Scientist: The target is a capsular biosynthesis protein from Gammaproteobacteria, possibly a single domain of it.

Target sequence: MAGLSSRFFKAGYTKPKYQLDLNGETVFAWSVCSFEKYFATDKFIFIYRDIYNTKTFLEKEIKKLGISNYELICLPKETLGQADTVYQGIKNIDSDEEIYIFNIDSKIVNFTKPTWVDKCDGYLEVFKGVGNHWSFAKPENENSRKVIRTTEKERISDLCSDGLYYFQKKSVFEKLFLDAKAKGNTSKNEYYVAPLYNDLIAQQAIVYYNLISKDKILFCGTPDEYQALLD

Starting minibinder, 84 residues: EPVERITVNGGDPNIGRNANGRERVMIMLLPPWNFMLLLAAWRKIKELKRLAAETTSPEEREEYLEDIRFLEDYERRELERHMR

A model of the two together, with the target as the first chain:
């Protein structure tokens, strides 16, 4: 036993998921291509830590993808979780833009912004899935796109987040996060994005979900999922 | 400590703006999780399970099962820590 654990962890494996090869492209490129319709029209902000030569990797990959307008934001240290990472990356941007947030560990097939996106203060993209390890959005009822509650890693509905979150105003997201931080409102000791919608809903804001077919979302979150994507 | 920021514009001042002149921003989060070690553990678990099924030695089988339990515990903790 001691020999296995010692030898195994000394093997020097030092690569994040997004740098792995996936059938001739990287997991990064595969995932970012979810938004290829918007490469020429939207600003892309990449928030990272430069622990695995990620800056050099990003400069190469982004150029190959043909993204016209982007920022690379390198964080100097670990954050308090997903929502804090977003906050640290955007807090010094002066404009009050609408924001889409996505983790580079999945692919949305042919992502298209909802036609109603300008009519909500935020939305979560969701699919019907199994398991408890997702963010969840509870709908008002079967005939409404309104969300009445969100959770992280606690199943409260059939609607699992695919990892895409939207806020119509950067300033609203920032206030939601800072308020959650002031109250210590963590989930599993981290500040996640999905629970922030609860305070937005409590303020009488409009939060929607966008339900997509399970076939439109591909995951690369676990070794089994990564292996299954290989040819 | 200061956040390092590099900005590249495509030359069109209207890129990324909606009808109200506000920018439309896609924020991509790159988690620094070292996935290769987890992948190696997953592959080793698969190999050990095959060996445990094939061996006729109860002593070898128990050694394989013990290594499997160790690696599965590692896998579970890493997924719980890093899976969204």

What is the site like?

Colleague: It spans several target strands and the neighbouring helices and loops, which the binder meets with two strands and two helices. All structures and binding outcomes here are computed, not measured.

Scientist: Is the predicted effect of the binder mutations Glu1→Asp and Leu39→Gln on affinity positive, negative, or null?

Colleague: Strongly negative. Leu39, in the binder's first helix, rests against target Pro223 and Tyr226; glutamine keeps only Pro223, perhaps being too polar for this patch. The shorter Asp1 also loses target Pro76, so either could be responsible. The start remains the baseline.

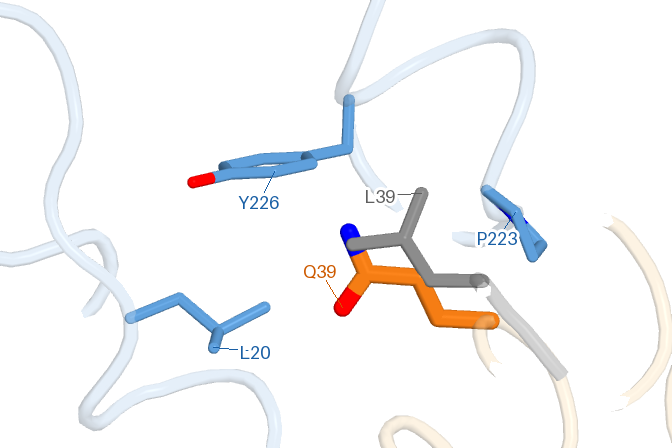
Leu39→Gln near target Pro223 and Tyr226, with the old side chain gray, the new orange and target residues blue. The close-ups each come from a single predicted structure, whose polar contacts are dashed; some don't hold up in repeat predictions, and the text doesn't count them.

Scientist: Do Arg22→Tyr and Arg24→Trp improve predicted affinity?

Colleague: No, it drops sharply. Loop residue Arg22 hydrogen-bonds to the target backbone at Asp96 and Gln168, and Arg24, on the second strand, touches target Glu98. Aromatics may suit this polar edge poorly, but the design cannot be placed reliably.

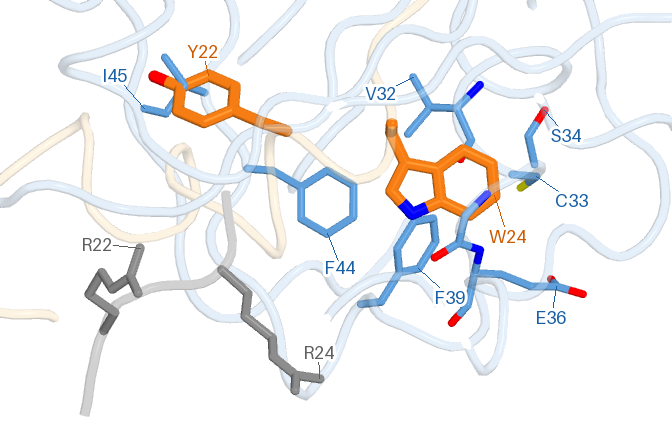
Arg22→Tyr and Arg24→Trp, overlaid on the baseline pose, with target Phe35, Phe39 and Phe44.

Scientist: Are Val3→Ala and Ala41→Ser a gain-of-affinity pair?

Colleague: No, they reduce predicted affinity. Alanine in the opening loop gives up most of valine's hydrophobic contact with target Ile73 and Leu75. Ser41, in the first helix, still meets target Phe8, but its hydroxyl may be unwelcome there.

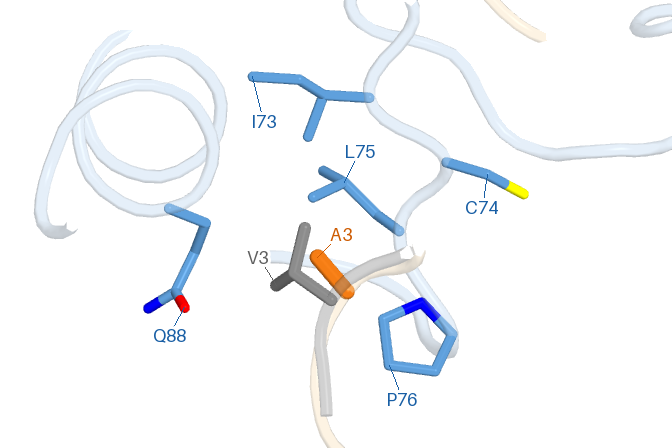
Val3→Ala near target Ile73 and Leu75.

Scientist: How does a design with Met26→Leu, Leu30→Ile, Leu38→Lys and Ala40→Ile compare with the baseline?

Colleague: It falls far short in predicted affinity, and its placement is uncertain. In the baseline's second strand, Met26 lies among target Phe35, Tyr38 and Phe44, and Leu30 among target Tyr18, Phe28 and Phe46. Altered branching might fit these pockets badly. The helix mutations, at 38 by target Pro223 and 40 by target Phe8, could also contribute.

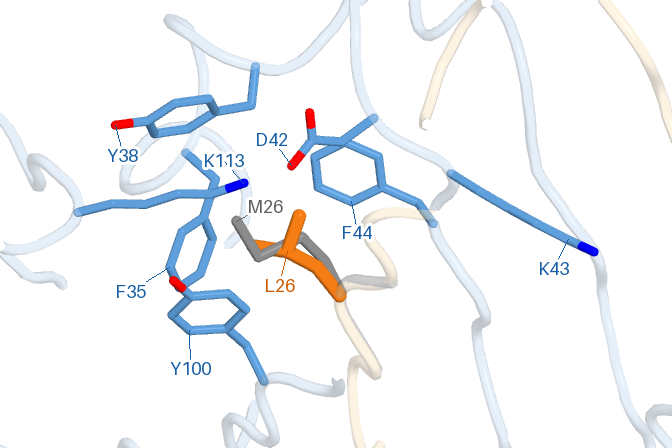
Met26→Leu among target Phe35, Tyr38, Phe44 and Tyr100.

Scientist: What is the predicted effect of Val8→Ala, Asn9→Asp, Leu38→Asn and Ala40→Leu?

Colleague: Strongly negative, with no dependable pose. The mutations may weaken hydrophobic contacts from first-strand Val8 to target Tyr70 and from Leu38 to target Pro223. Ala40 faces target Phe8 and Tyr13, while Asn9 hardly reaches the target. No single cause is isolated.

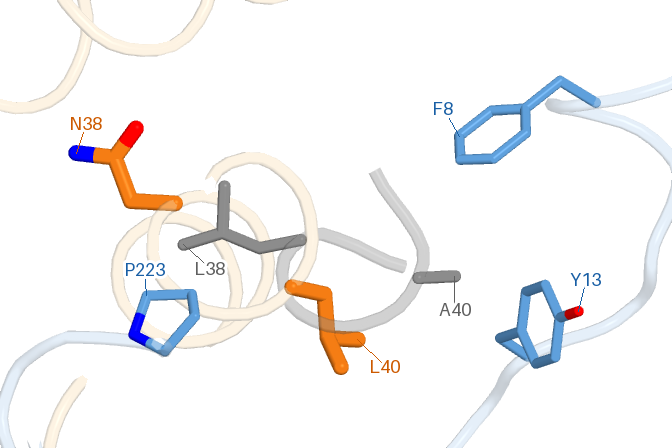
Ala40→Leu and Leu38→Asn, overlaid on the baseline pose, with target Phe8, Tyr13 and Pro223.

Scientist: Tell me whether Arg5→Leu, Ile15→Met, Leu71→Ala and Tyr74→Phe improve affinity.

Colleague: No, predicted affinity drops. The first strand loses Arg5's salt bridge to target Glu71, and loop position 15 loosens from target Thr41 and Asn69. In the second helix, Ala71 retains target Phe8, but Phe74 loses target Phe9. These losses may add up.

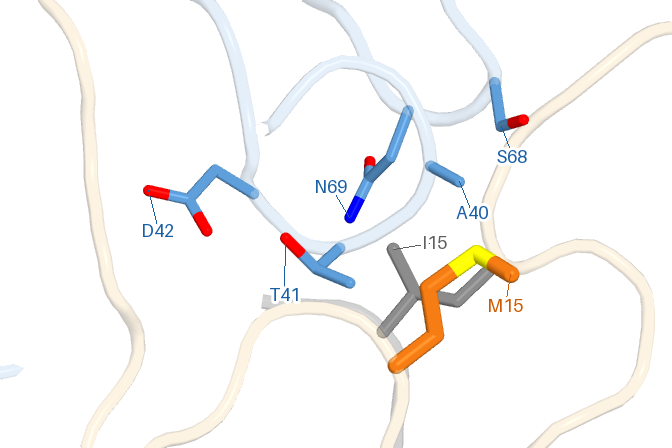
Ile15→Met near target Thr41 and Asn69.

Scientist: Do Glu4→Ser and Gly16→Met give a gain in affinity?

Colleague: No, predicted affinity is about unchanged. Strand position 4 loses its salt bridge to target Lys55 but keeps its backbone bond to target Cys74. Loop residue Met16 trades a backbone bond with target Thr41 for packing against that residue and Asn69. The changes may be minor, or may cancel.

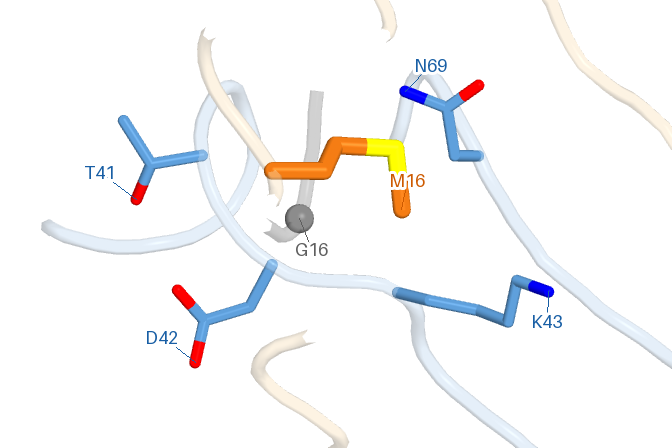
Gly16→Met near target Thr41 and Asn69.

Scientist: How does Met36→Glu with Ala40→Met compare with the baseline?

Colleague: It far outperforms it in predicted affinity and becomes the baseline. In the first helix, Glu36 keeps methionine's contacts with target Tyr13, Lys15 and Leu20, and adds hydrogen bonds to the target backbone at Thr14 and Lys15. A carboxylate plausibly suits that loop's amide groups, while Met40 offers more surface to target Phe8 and Tyr13. Either or both could explain the gain.

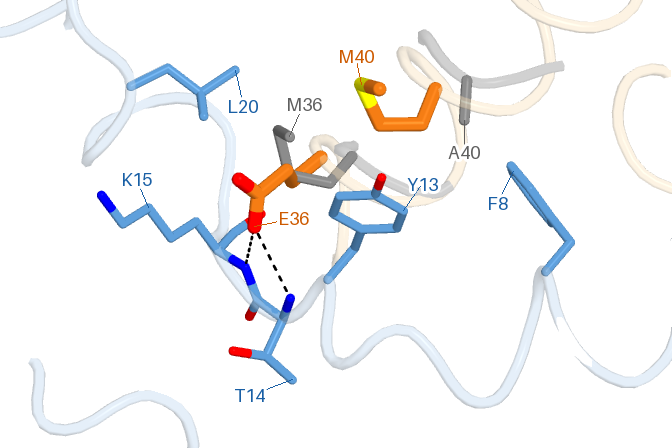
Met36→Glu and Ala40→Met with target Phe8, Tyr13, Thr14 and Lys15.

Scientist: Is the predicted effect of Pro2→Glu and Ile15→Ala positive, negative, or null?

Colleague: Essentially null, so the baseline stays. Before and after, these loop positions only graze the target, 2 at target Pro76 and 15 around target Asn69, so there is probably little to lose.

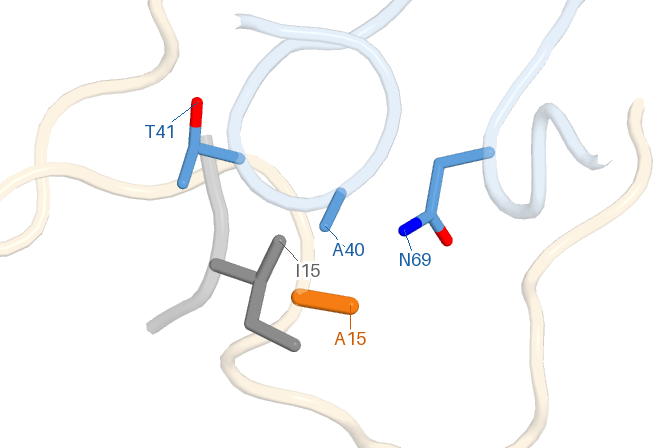
Ile15→Ala near target Ala40, Thr41 and Asn69.

Scientist: Do Glu4→Trp and Leu29→Lys improve affinity?

Colleague: No, modelled affinity falls. Leu29, on the second strand, nestles against target Ile47, Val86 and Ile101. Lysine hydrogen-bonds to target Asn103 but loses both isoleucines, and burying its charge is probably costly. Trp4 also forfeits the salt bridge to target Lys55.

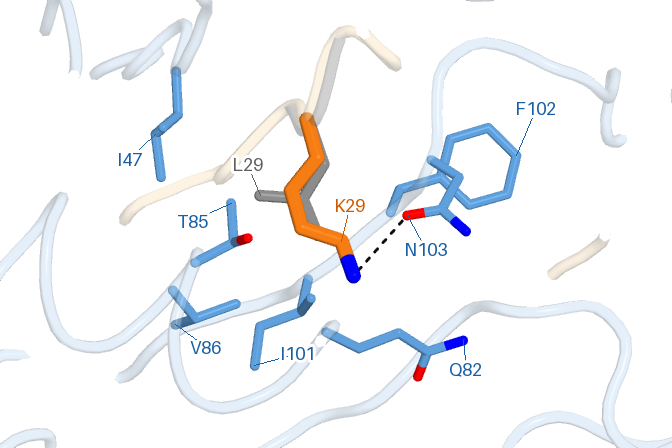
Leu29→Lys among target Ile47, Val86, Ile101 and Asn103.

Scientist: Is Gly16→Glu, Leu29→Glu, Trp33→Leu and Leu37→Phe a gain-of-affinity combination?

Colleague: No, it lowers expected affinity. Glu29 likewise loses target Ile47 and Ile101, suggesting that neither charge replaces leucine well. Loop residue Leu33 has less contact with target Lys17 than tryptophan, while positions 16 and 37 keep their partners.

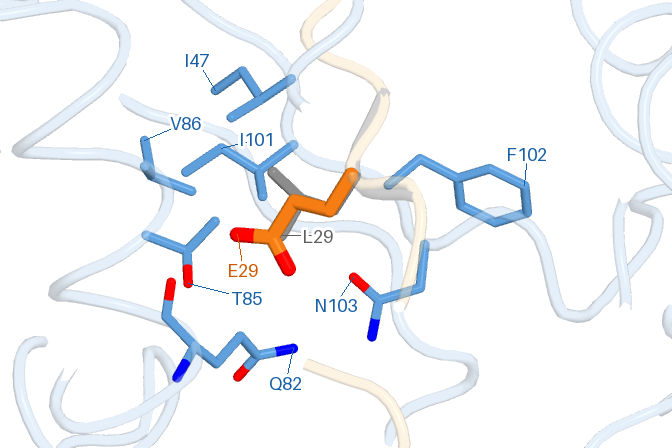
Leu29→Glu among target Ile47, Val86 and Ile101.

Scientist: How does Glu23→Asp with Leu39→Ser compare with the baseline?

Colleague: It falls far short in predicted affinity, with no trustworthy pose. Shortening loop residue Glu23 could strain its salt bridge to target Lys43, and a small polar serine is unlikely to cover target Pro223 and Tyr226 as Leu39 does.

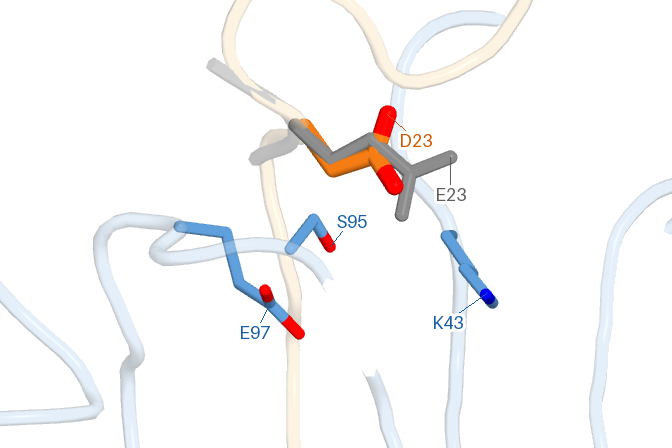
Glu23→Asp near target Lys43, Ser95 and Glu97.

Scientist: What effect are Trp33→Tyr and Leu37→Trp predicted to have on affinity?

Colleague: A large negative one. Tyr33 adds a hydrogen bond to target Lys17. However, Leu37 in the first helix fits against target Phe8, Phe9 and Tyr13, whereas tryptophan packs only against Phe9 and bonds to Tyr13's backbone. Binder Phe35 also loses its backbone bond to target Lys15, so the bulk may displace the helix.

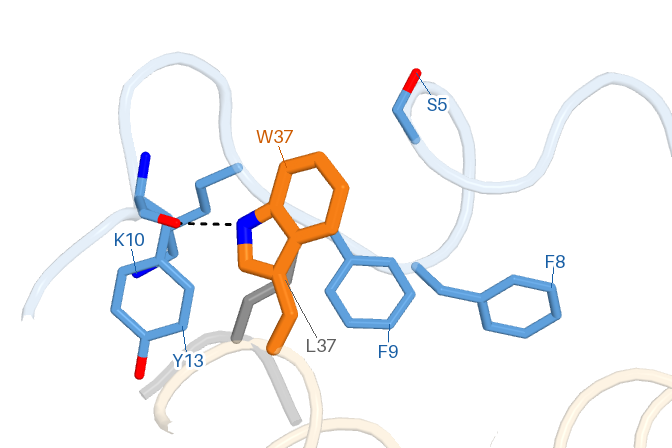
Leu37→Trp near target Phe8, Phe9 and Tyr13.

Scientist: Tell me whether Leu39→Phe and Arg43→Pro improve affinity.

Colleague: No, computed affinity drops steeply. Phe39 reaches more of the target, including Lys17 and Leu20, but Pro43 loses arginine's hydrogen bond to target Gln227. Proline may distort the first helix, or the ring may crowd the site; extra contact need not mean a better fit.

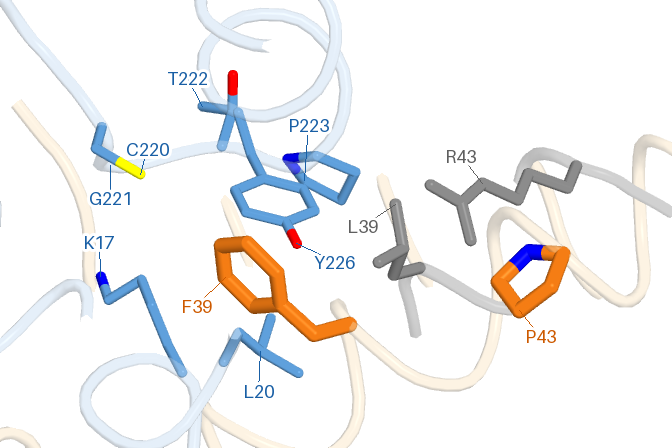
Leu39→Phe and Arg43→Pro with target Lys17, Leu20, Pro223 and Tyr226.

Scientist: Do Pro2→Glu, Ile15→Ala, Pro31→Gln and Met83→Leu give a gain in affinity?

Colleague: Yes, predicted affinity improves, and all four enter the baseline. The first two are neutral as a pair, which points toward the other two loop mutations. Leu83 keeps methionine's contact with target Thr222 and adds target Gly221. Gln31, like proline, only skims target Pro16 and Tyr18, but binder Pro32 now reaches target Ile51, perhaps because the loop is freer.

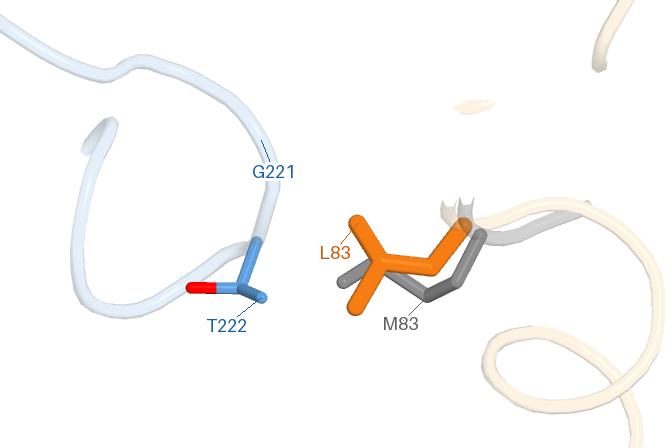
Met83→Leu near target Gly221 and Thr222.

Scientist: How does a design with Gly16→Leu, Asn34→Phe, Leu39→Met and Ala41→Ile compare with that baseline?

Colleague: It falls far below it in predicted affinity. Asn34, just before the first helix, hydrogen-bonds with target Tyr13 and Tyr52; phenylalanine loses both bonds, possibly unseating this junction. Ile41 loses target Phe8, and Leu16 its backbone bond to target Thr41, while Met39 keeps leucine's partners.

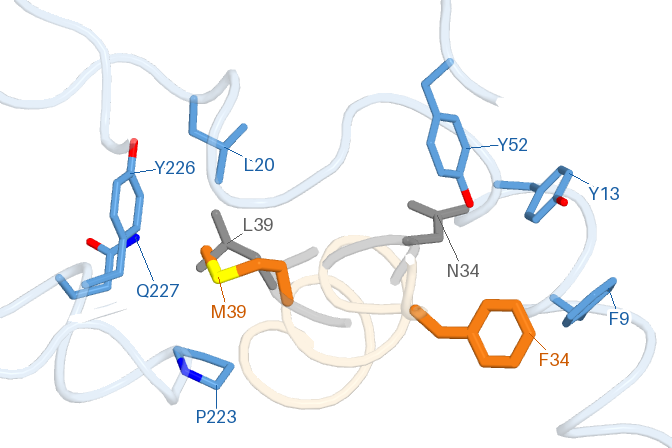
Asn34→Phe and Leu39→Met with target Tyr13, Tyr52, Pro223 and Tyr226.

Scientist: Is the predicted effect of Leu29→Asn, Glu36→Lys, Arg43→Ser and Phe70→Tyr positive, negative, or null?

Colleague: Negative. Asn29 bonds to target Asn103 but gives up leucine's hydrophobic contacts. Lys36 lacks glutamate's side-chain bonds to the target backbone, Ser43 loses target Gln227, and Tyr70 in the second helix swaps target Ser5 for Met1. Any of these could contribute.

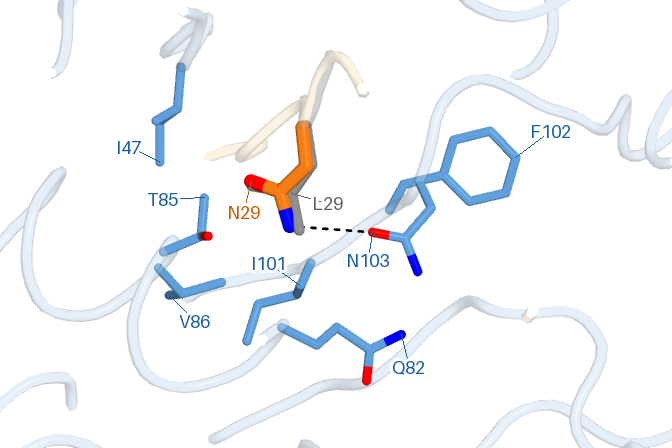
Leu29→Asn among target Ile47, Val86, Ile101 and Asn103.

Scientist: Do Glu1→Leu, Leu30→Phe, Asn34→His and Asp67→Tyr improve affinity?

Colleague: No, predicted affinity drops greatly. Phe30 occupies leucine's pocket but loses the backbone bond to target Ile47, suggesting that the ring pushes the strand out of line. His34 shifts its bond from the backbone of target Tyr13 to Thr14, and Tyr67 loses a hydrogen bond to target Ser5. Position 1 remains peripheral.

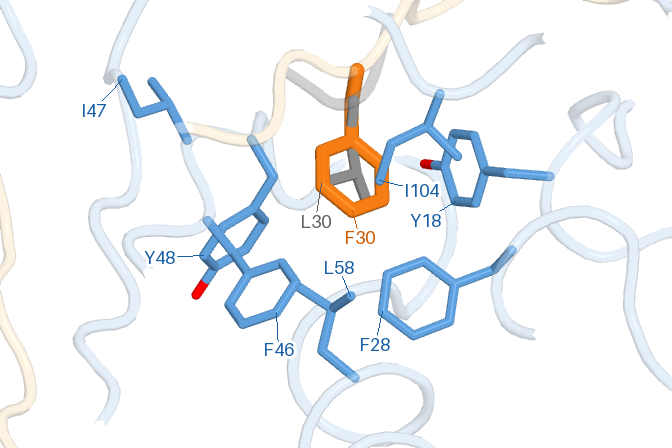
Leu30→Phe among target Tyr18, Phe28, Phe46 and Ile47.

Scientist: Which design is best overall?

Colleague: The one carrying Pro2→Glu, Ile15→Ala, Pro31→Gln, Met36→Glu, Ala40→Met and Met83→Leu. It is predicted to bind far better than the start, with a confidently modelled interface.

Its sequence: EEVERITVNGGDPNAGRNANGRERVMIMLLQPWNFELLLMAWRKIKELKRLAAETTSPEEREEYLEDIRFLEDYERRELERHLR

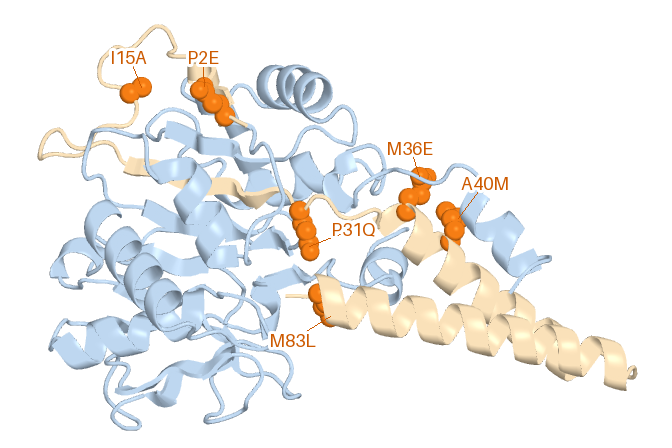
The final complex, with the target pale blue, the binder pale orange and side chains that differ from the start as orange spheres.

Scientist: What does this target want from a binder?

Colleague: Mutations come in groups here, so single-position preferences are inferences. The predictions favor a binder strand at 24–30 that pairs with the target backbone and fills hydrophobic pockets with Met26, Ile27, Met28, Leu29 and Leu30. They favor hydrogen-bonding Asn34 and Glu36 beside the target's Tyr13–Lys15 loop, and nonpolar Leu37 and Met40 against target Phe8 and Tyr13. Leucines at binder 38, 39 and 83 suit the patch around target Pro223, with binder Arg43 bonding to target Gln227.

Binder positions 2 and 15 appear tolerant. The predictions disfavor designs with polar or charged residues at 29, 38 or 39, aromatic rings at 30, 34 or 37, or proline at 43 in the first helix.